The target is an oxidoreductase from Baoshanvirus.

Target sequence: MEELKSLKEVEVEKDSQDNLILFISQNNCGKCTVLEFGIPSYMDALELDIPVAHINIDDLEEGRELAEDYYELTSTPTLIAYKKGEQVGRQNSVEGIQQLDALVKDLGISLS

Starting minibinder sequence: GDDDDDDFEEFVDFVRNFLEIIKFLLKLLREKDGPGGKERFEKIARKLFKQIEKRVRNDDELEVFLELVKEFLKEI

This is the structural model for those sequences.
């Protein structure tokens, strides 16, 4: 996972990658902590190398409120899948990696 | 409520969420792989269990962790 600290860095990453999963977290979020380990474990188990960018909205240069507005956040963790910079899937209130698995399918990536 | 009760329930939820990830990974590996998948699953599961163990703060949390793992092992 690539740890990013600004929305500008996220936009650069979206433009540079054919596929991107954005992981949005906040402080004091147990399910976010679980996903920090769960996402790499999922990618390792399935031998996937999909780029994943991680932002914590409490550490973001533009501030928490702007990020909440920009992504229309209602909850964390939130996962967003981008294909060639366009959103193709989103999972709010993520409780497990089943939602990650669904986004990987939304990207059209073959699971071998 | 009591801060200690909130911390304990947060730990229980944390463990449950972690175990669900491990269970889902096992399901995926059983569907994808033959014999080699078990060894890869065990390596990944050990790493994830270590993350839970690092967060155990007291005997009550250890006890509930072991009970939840026991339930998990019956399900798989």
């Amino acid at each position: 996972m690539e740890e990013l600290k600004s929305l500008k860095e996220v936009e650069v990453e979206k433009d540079s990658q054919d596929n991107l999963i954005l992981f949005i977290s906040q402080n004091n979020c147990g399910k976010c902590t679980v996903l920090e380990f769960g996402i790499p474990s999922y990618m390792d188990a399935l031998e996937l190398d999909i780029p994943v960018a991680h932002i914590n909205i409490d550490d973001l240069e533009e501030g928490r409120e702007l990020a909440e507005d920009y992504y229309e956040l209602t909850s964390t963790p939130t996962l967003i899948a981008y294909k060639k910079g366009e959103q193709v899937g989103r999972q709010n209130s993520v409780e497990g990696i089943q939602q990650l698995d669904a986004l990987v399918k939304d990207l059209g990536i073959s699971l071998s | 409520g009591d801060d200690d009760d909130d911390d304990f329930e947060e730990f229980v939820d944390f463990v449950r969420n972690f175990l669900e990830i491990i269970k889902f990974l096992l399901k995926l590996l059983r569907e994808k792989d033959g014999p080699g998948g078990k060894e890869r699953f065990e390596k990944i599961a050990r790493k994830l269990f270590k993350q839970i163990e690092k967060r155990v703060r007291n005997d009550d949390e250890l006890e509930v962790f072991l009970e939840l793992v026991k339930e998990f092992l019956k399900e798989i």

All structures and binding effects described here are computed, and none is measured.

## Design 1: positions 40 and 51

With p.Arg40Met/p.Gln51Tyr in its second helix, the binder falls far below the starting baseline in silico. Binder Arg40 hydrogen-bonds to the backbone of target Ala45, whereas methionine can only rest against target Asp44 and Ala45. Tyr51 keeps the glutamine's contact with target Phe37 and adds Thr33. The missing hydrogen bond is a plausible cost, but the two changes cannot be judged separately.

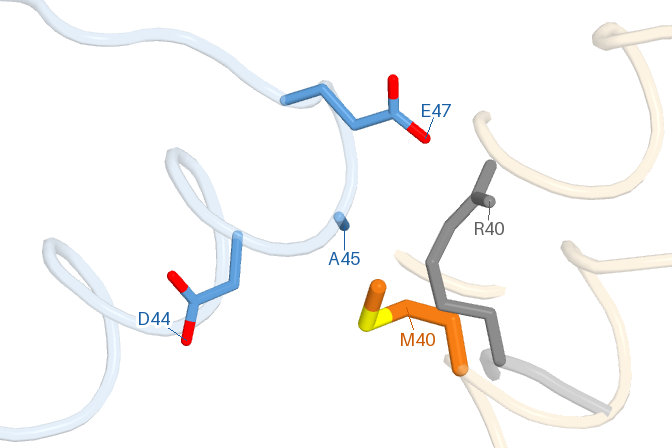
Close-up of p.Arg40Met near target Asp44, Ala45 and Glu47, with the old side chain in gray, the new one in orange and target residues in blue. Here and below, any dashes link polar atoms that lie close in one sampled model; the text follows the consensus of the predictions, so the two can differ.

## Design 2: positions 14 and 18

The pair p.Phe14Leu/p.Phe18Tyr, in the binder's first helix, brings a large predicted loss. Phe14 covers target Thr33 and Val34, while the smaller leucine reaches only Val34. Tyr18 meets target Val34 and Phe37 as phenylalanine does, but brings a hydroxyl to a nonpolar patch. Either the reduced coverage or the added polarity could be responsible.

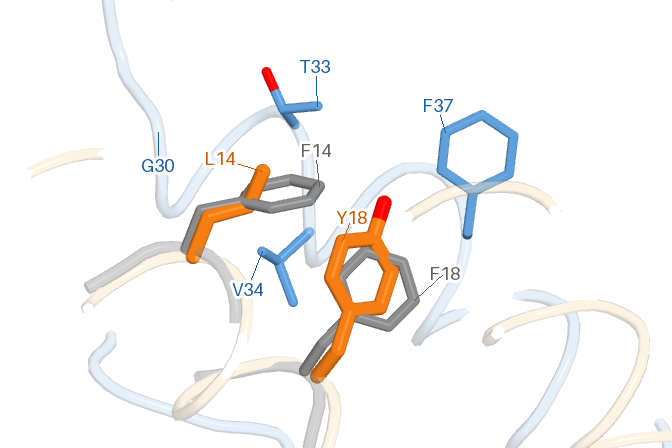
Changes p.Phe14Leu/p.Phe18Tyr beside target Thr33, Val34 and Phe37.

## Design 3: positions 28 and 51

The design carrying p.Leu28Ala/p.Gln51Thr underperforms in silico. Leu28, on the binder's first helix, nestles against target Tyr42 and Leu46; alanine only grazes Leu46, and binder Phe24 picks up contact with Tyr42. Thr51 still touches target Phe37. Thinner hydrophobic packing at position 28 is the likelier cause, though it is not isolated here.

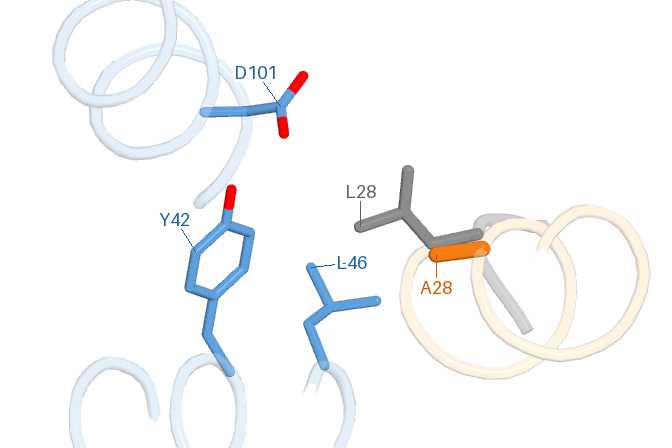
Change p.Leu28Ala with target Tyr42, Leu46 and Asp101.

## Design 4: position 32

Introducing p.Lys32Arg gives a predicted loss. In the baseline, this first-helix lysine hydrogen-bonds to the backbone of target Leu46 and forms a salt bridge with Glu47. Arginine keeps the charge but lies against target Leu111 and Ser112 instead, and binder Ile44 loses touch with target Ser41 and Asp44. The bulkier side chain may disturb how the neighboring helix sits.

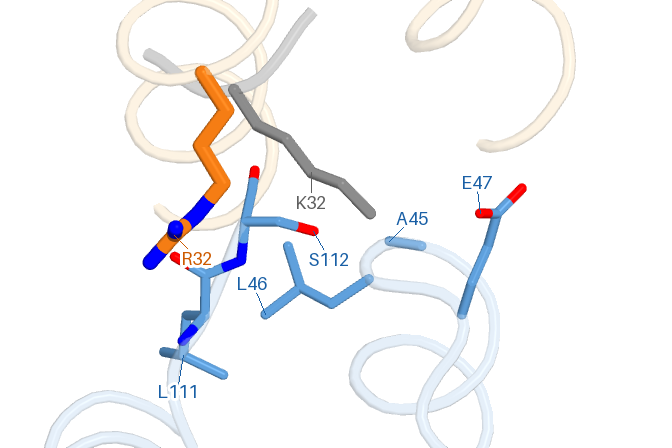
Change p.Lys32Arg among target Leu46, Glu47, Leu111 and Ser112.

## Design 5: position 28

On its own, p.Leu28Met underperforms the baseline in silico. Methionine retains target Leu46 but gives up Tyr42, which binder Phe24 now contacts. Since both side chains are hydrophobic, the result suggests that shape matters: branched leucine bridges the two target residues better than an unbranched, flexible chain.

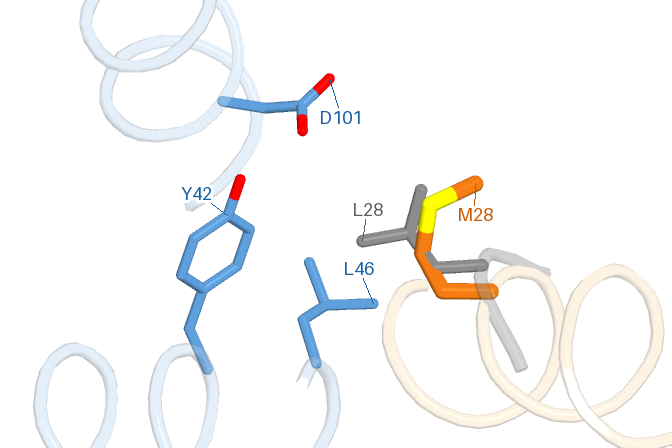
Change p.Leu28Met facing target Tyr42 and Leu46.

## Design 6: positions 28 and 40

A large predicted loss follows p.Leu28Ala/p.Arg40Leu. The binder cannot be placed reliably on the target, so its new contacts are unknown. Alanine lacks the bulk with which Leu28 covers target Tyr42 and Leu46, and a leucine side chain cannot make Arg40's hydrogen bond to target Ala45. Weakening both neighboring anchors may be too much.

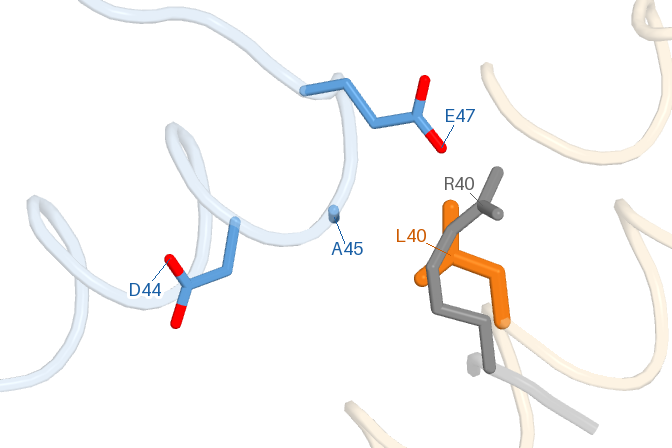
Change p.Arg40Leu near target Asp44, Ala45 and Glu47.

## Design 7: positions 18 and 24

With p.Phe18Ser/p.Phe24Thr, the binder underperforms in silico. Both changes replace first-helix rings with small polar groups. Ser18 keeps target Phe37 but loses Val34. Thr24 keeps target Ile97 and Gln98, even hydrogen-bonding to Gln98, but no longer reaches Asp101. Binder Ile44 also loses target Ser41 and Asp44. The new hydrogen bond apparently cannot repay the lost packing.

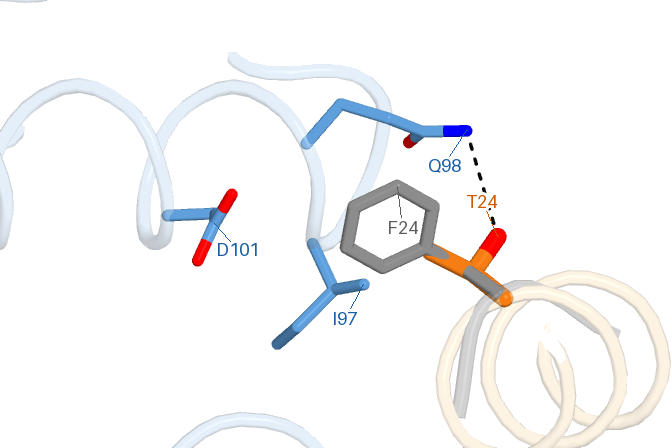
Change p.Phe24Thr against target Ile97, Gln98 and Asp101.

## Design 8: position 17

The change p.Asn17Asp yields a predicted gain. Asn17, on the binder's first helix, leans on target Val34. Aspartate, nearly the same shape, preserves that contact and adds a salt bridge with target Lys31. The benefit probably comes from gaining a complementary charge without disturbing the packing. This design becomes the baseline.

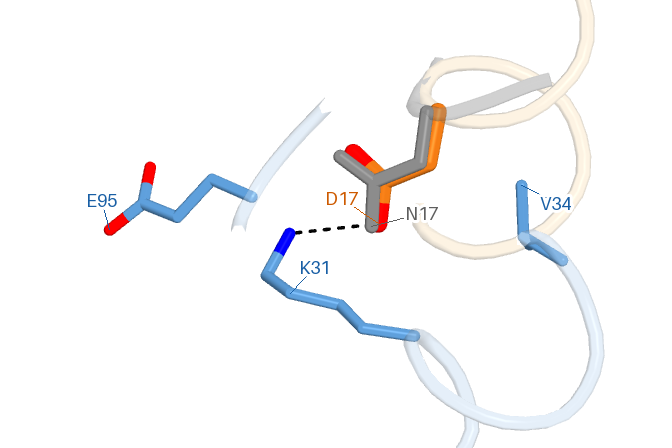
Change p.Asn17Asp with target Lys31, Val34 and Glu95.

## Design 9: positions 17 and 44

Combining p.Asp17Glu/p.Ile44Arg produces a large predicted loss. No dependable bound arrangement emerges, so any explanation rests on the old contacts. Glutamate lengthens the side chain that pairs with target Lys31. Arginine puts a long, charged group where second-helix Ile44 fits against target Ser41, Asp44 and Ala45. The latter is more drastic chemically, but either could contribute.

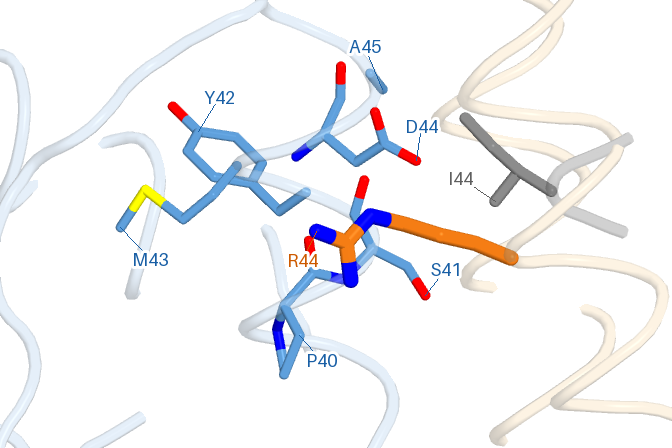
Change p.Ile44Arg, laid onto the earlier design's pose, near target Ser41, Asp44 and Ala45.

## Design 10: position 55

In silico, p.Arg55Lys underperforms. In the baseline, Arg55 on the binder's second helix lies against target Phe37; lysine leaves that ring and only brushes Thr33. The charge is unchanged, so arginine's reach and flat guanidinium group, which suits aromatic surfaces, may be what counts.

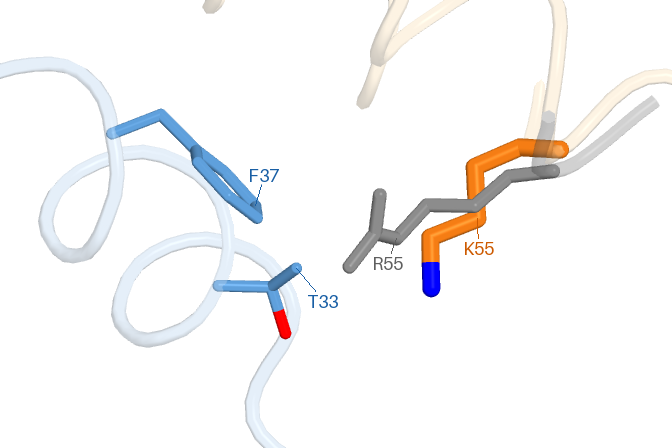
Change p.Arg55Lys beside target Thr33 and Phe37.

## Design 11: position 32

The design with p.Lys32Thr performs about the same as the baseline in silico. In this baseline, binder Lys32 simply rests on target Leu46, without its earlier polar bonds, and threonine touches target Ser112 instead. A positive charge therefore seems dispensable here, even though arginine fares poorly. Lysine stays.

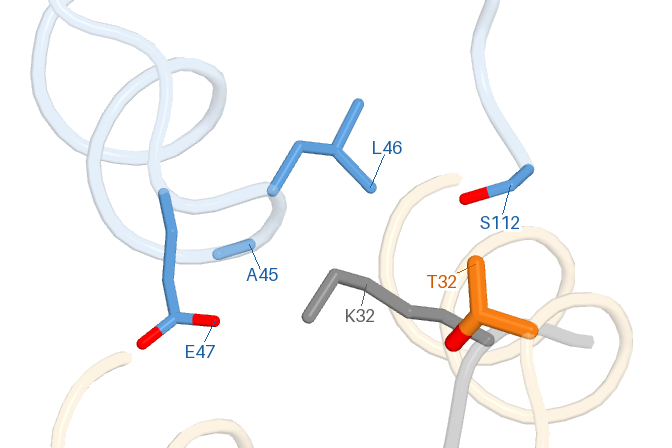
Change p.Lys32Thr among target Leu46, Glu47 and Ser112.

## Design 12: position 29

A predicted loss comes with p.Leu29Arg. First-helix Leu29 makes nonpolar contact with target Ala45, while arginine hydrogen-bonds to that residue's backbone. Binder Arg40 loses its own bond there and pairs with target Asp44, and binder Leu25 gains contact with Ala45. The new arginine appears to displace an existing hydrogen bond while sacrificing leucine's packing.

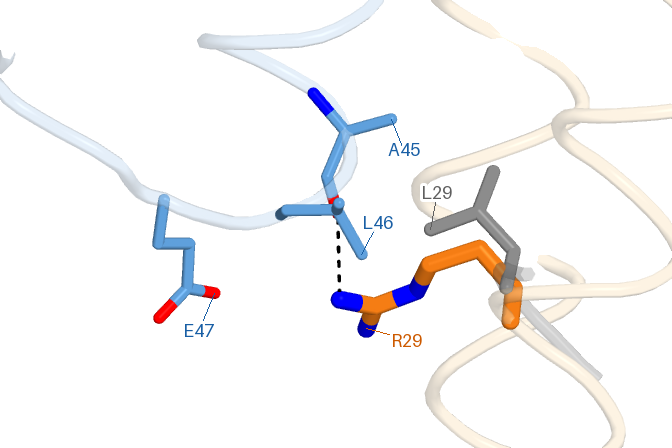
Change p.Leu29Arg near target Ala45, Leu46 and Glu47.

## Design 13: position 43

With p.Lys43Arg, the binder outperforms the baseline in silico. Lys43, on the second helix, has no lasting contact with the target, but arginine forms a salt bridge with target Asp44. Its longer reach and forked tip probably engage the carboxylate more readily. The change joins Asp17 in the new baseline.

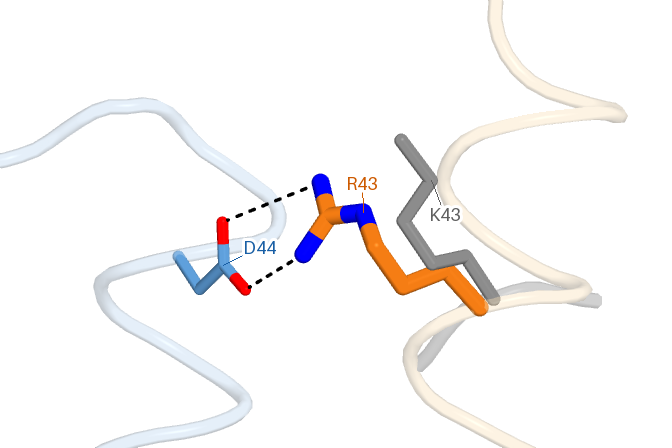
Change p.Lys43Arg opposite target Asp44.

## Design 14: position 47

Making p.Lys47Ala leaves predicted performance essentially unchanged. Lys47, a helical turn beyond binder Arg43, only skims target Asp44, and alanine makes no persistent contact. Elsewhere, binder Lys32 gains a contact with target Ser112. With Arg43 already engaging Asp44, the lysine seems to add little. The baseline is retained.

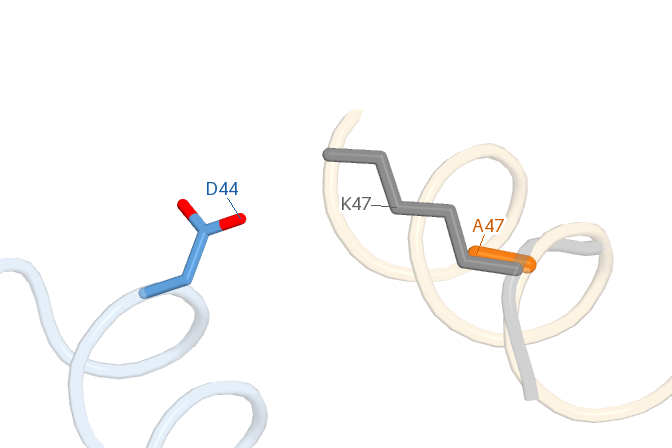
Change p.Lys47Ala near target Asp44.

## Design 15: position 18

The single change p.Phe18Trp underperforms by a wide margin in silico. Tryptophan meets the same target residues as phenylalanine, Val34 and Phe37, so the contacts do not explain the loss. One possibility is that the larger ring system crowds this patch.

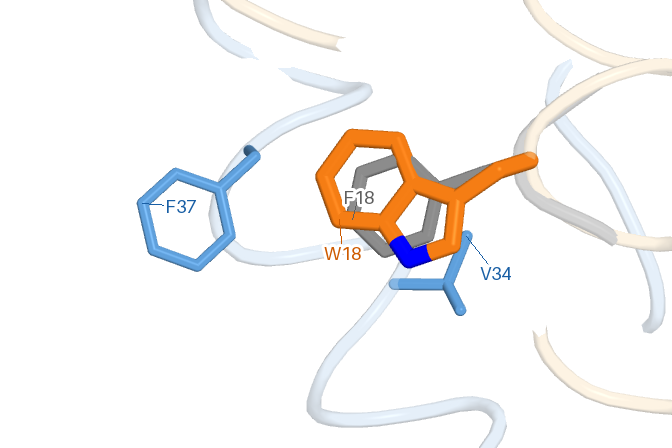
Change p.Phe18Trp against target Val34 and Phe37.

## Design 16: positions 28 and 51

For p.Leu28His/p.Gln51Asn, the predicted loss is large. His28 holds on to target Leu46 but loses Tyr42, while Asn51 remains against target Phe37. Binder Phe24 gains target Tyr42, and binder Leu25 gains target Ala45. A polar ring probably suits leucine's hydrophobic site poorly, consistent with the other replacements there, though Asn51 may share responsibility.

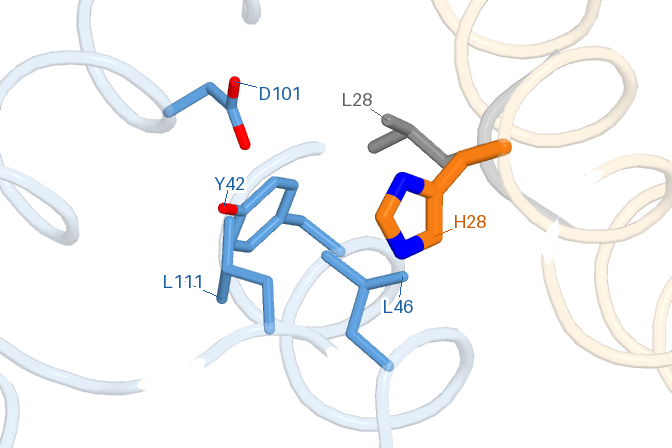
Change p.Leu28His with target Tyr42, Leu46 and Leu111.

## Design 17: positions 18 and 21

Together, p.Phe18Met/p.Ile21Val give a predicted gain. Met18 preserves contact with target Val34 and Phe37. Val21, a turn along the binder's first helix, keeps target Ile97 but lacks isoleucine's contacts with Val34 and Gly38. Binder Phe14 now also reaches target Phe37. Slimmer, still hydrophobic side chains may let the helix settle better, although neither change can be credited alone. Both enter the baseline.

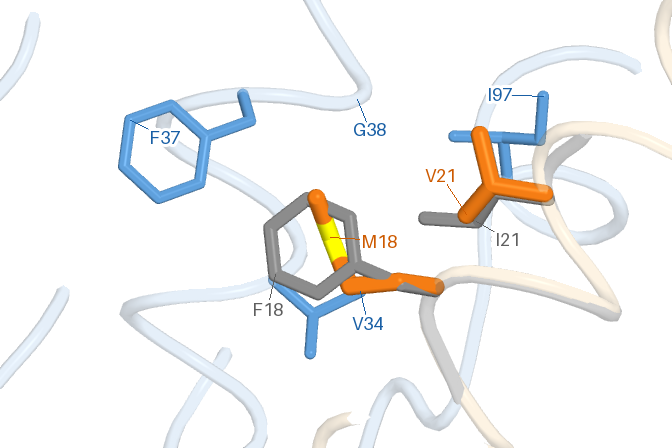
Changes p.Phe18Met/p.Ile21Val among target Val34, Phe37, Gly38 and Ile97.

## Design 18: positions 14 and 17

The binder with p.Phe14Gln/p.Asp17Ala underperforms heavily in silico. Where Phe14 covers target Thr33, Val34 and Phe37, glutamine only grazes Gly30, Thr33 and Val34. Ala17 keeps target Val34 but loses the Lys31 salt bridge. The effects spread: binder Val21 and Ile22 meet target Phe37, binder Leu25 leaves target Ile97, and binder Lys47 replaces Arg43 as the partner of target Asp44. Removing both an aromatic anchor and a charge pair probably shifts the whole fit.

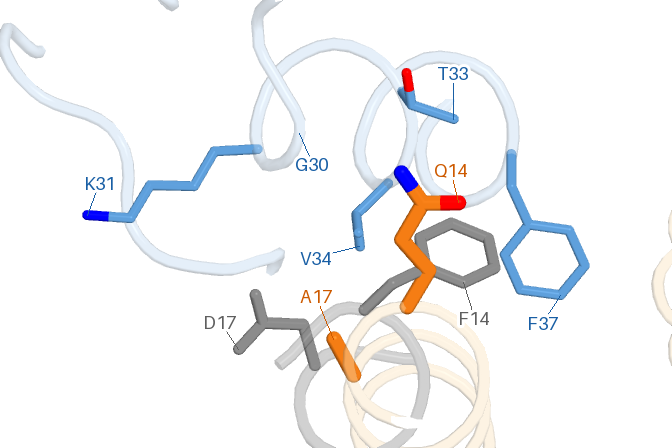
Changes p.Phe14Gln/p.Asp17Ala beside target Lys31, Thr33, Val34 and Phe37.

## Design 19: position 51

Neither a predicted gain nor a loss follows p.Gln51Ala. Alanine touches target Phe37 as glutamine does, so the amide seems unnecessary. This hints that the earlier losses involving position 51 owe more to the accompanying changes, although those replacements are never tested alone. Gln51 stays.

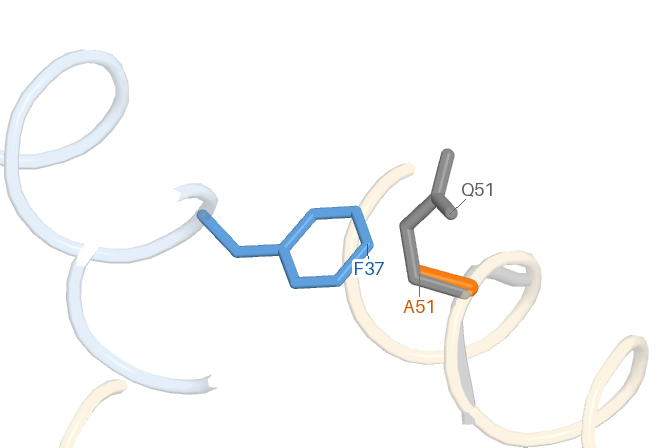
Change p.Gln51Ala next to target Phe37.

## Final design and target preferences

The best design overall is design 17, carrying p.Asn17Asp/p.Phe18Met/p.Ile21Val/p.Lys43Arg. It far outperforms the starting binder in silico, and its interface is predicted with confidence.

Final sequence: GDDDDDDFEEFVDFVRDMLEVIKFLLKLLREKDGPGGKERFERIARKLFKQIEKRVRNDDELEVFLELVKEFLKEI

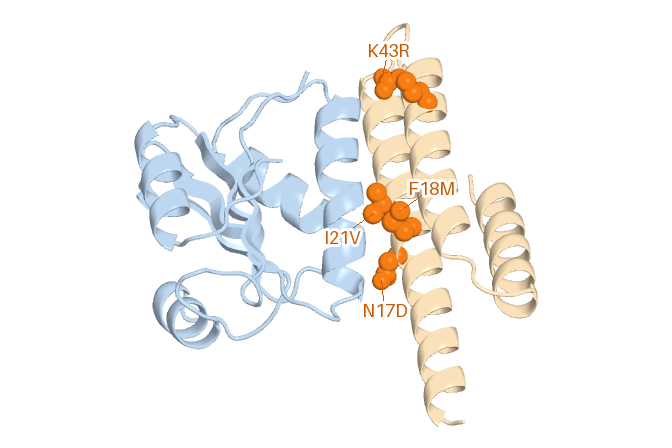
The final complex, with the target in pale blue, the binder in pale orange and side chains that differ from the start as orange spheres.

The predictions favor a well-fitted hydrophobic core. On the binder's first helix, that means aromatic Phe14 and flexible Met18 over target Val34 and Phe37, Val21 and Phe24 at target Ile97, Leu25 and branched Leu28 at target Tyr42, and Leu29 at target Ala45. On the second helix, Ile44 and Leu48 cover target Ser41 and its neighbors, and arginine is preferred to lysine at position 55, near target Phe37.

Around that core, the predictions favor well-placed charges: binder Asp17 for target Lys31, binder Arg43 for target Asp44, and binder Arg40 for the target's Ala45 backbone and Glu47. Binder positions 47 and 51 tolerate alanine, and position 32 tolerates threonine.

The predictions disfavor tryptophan at binder position 18, arginine at 29 or 32, and methionine at 28. Paired changes also argue, less directly, against shrinking Phe14, Phe24 or Leu28, removing Arg40, or putting polar or charged groups into the hydrophobic core.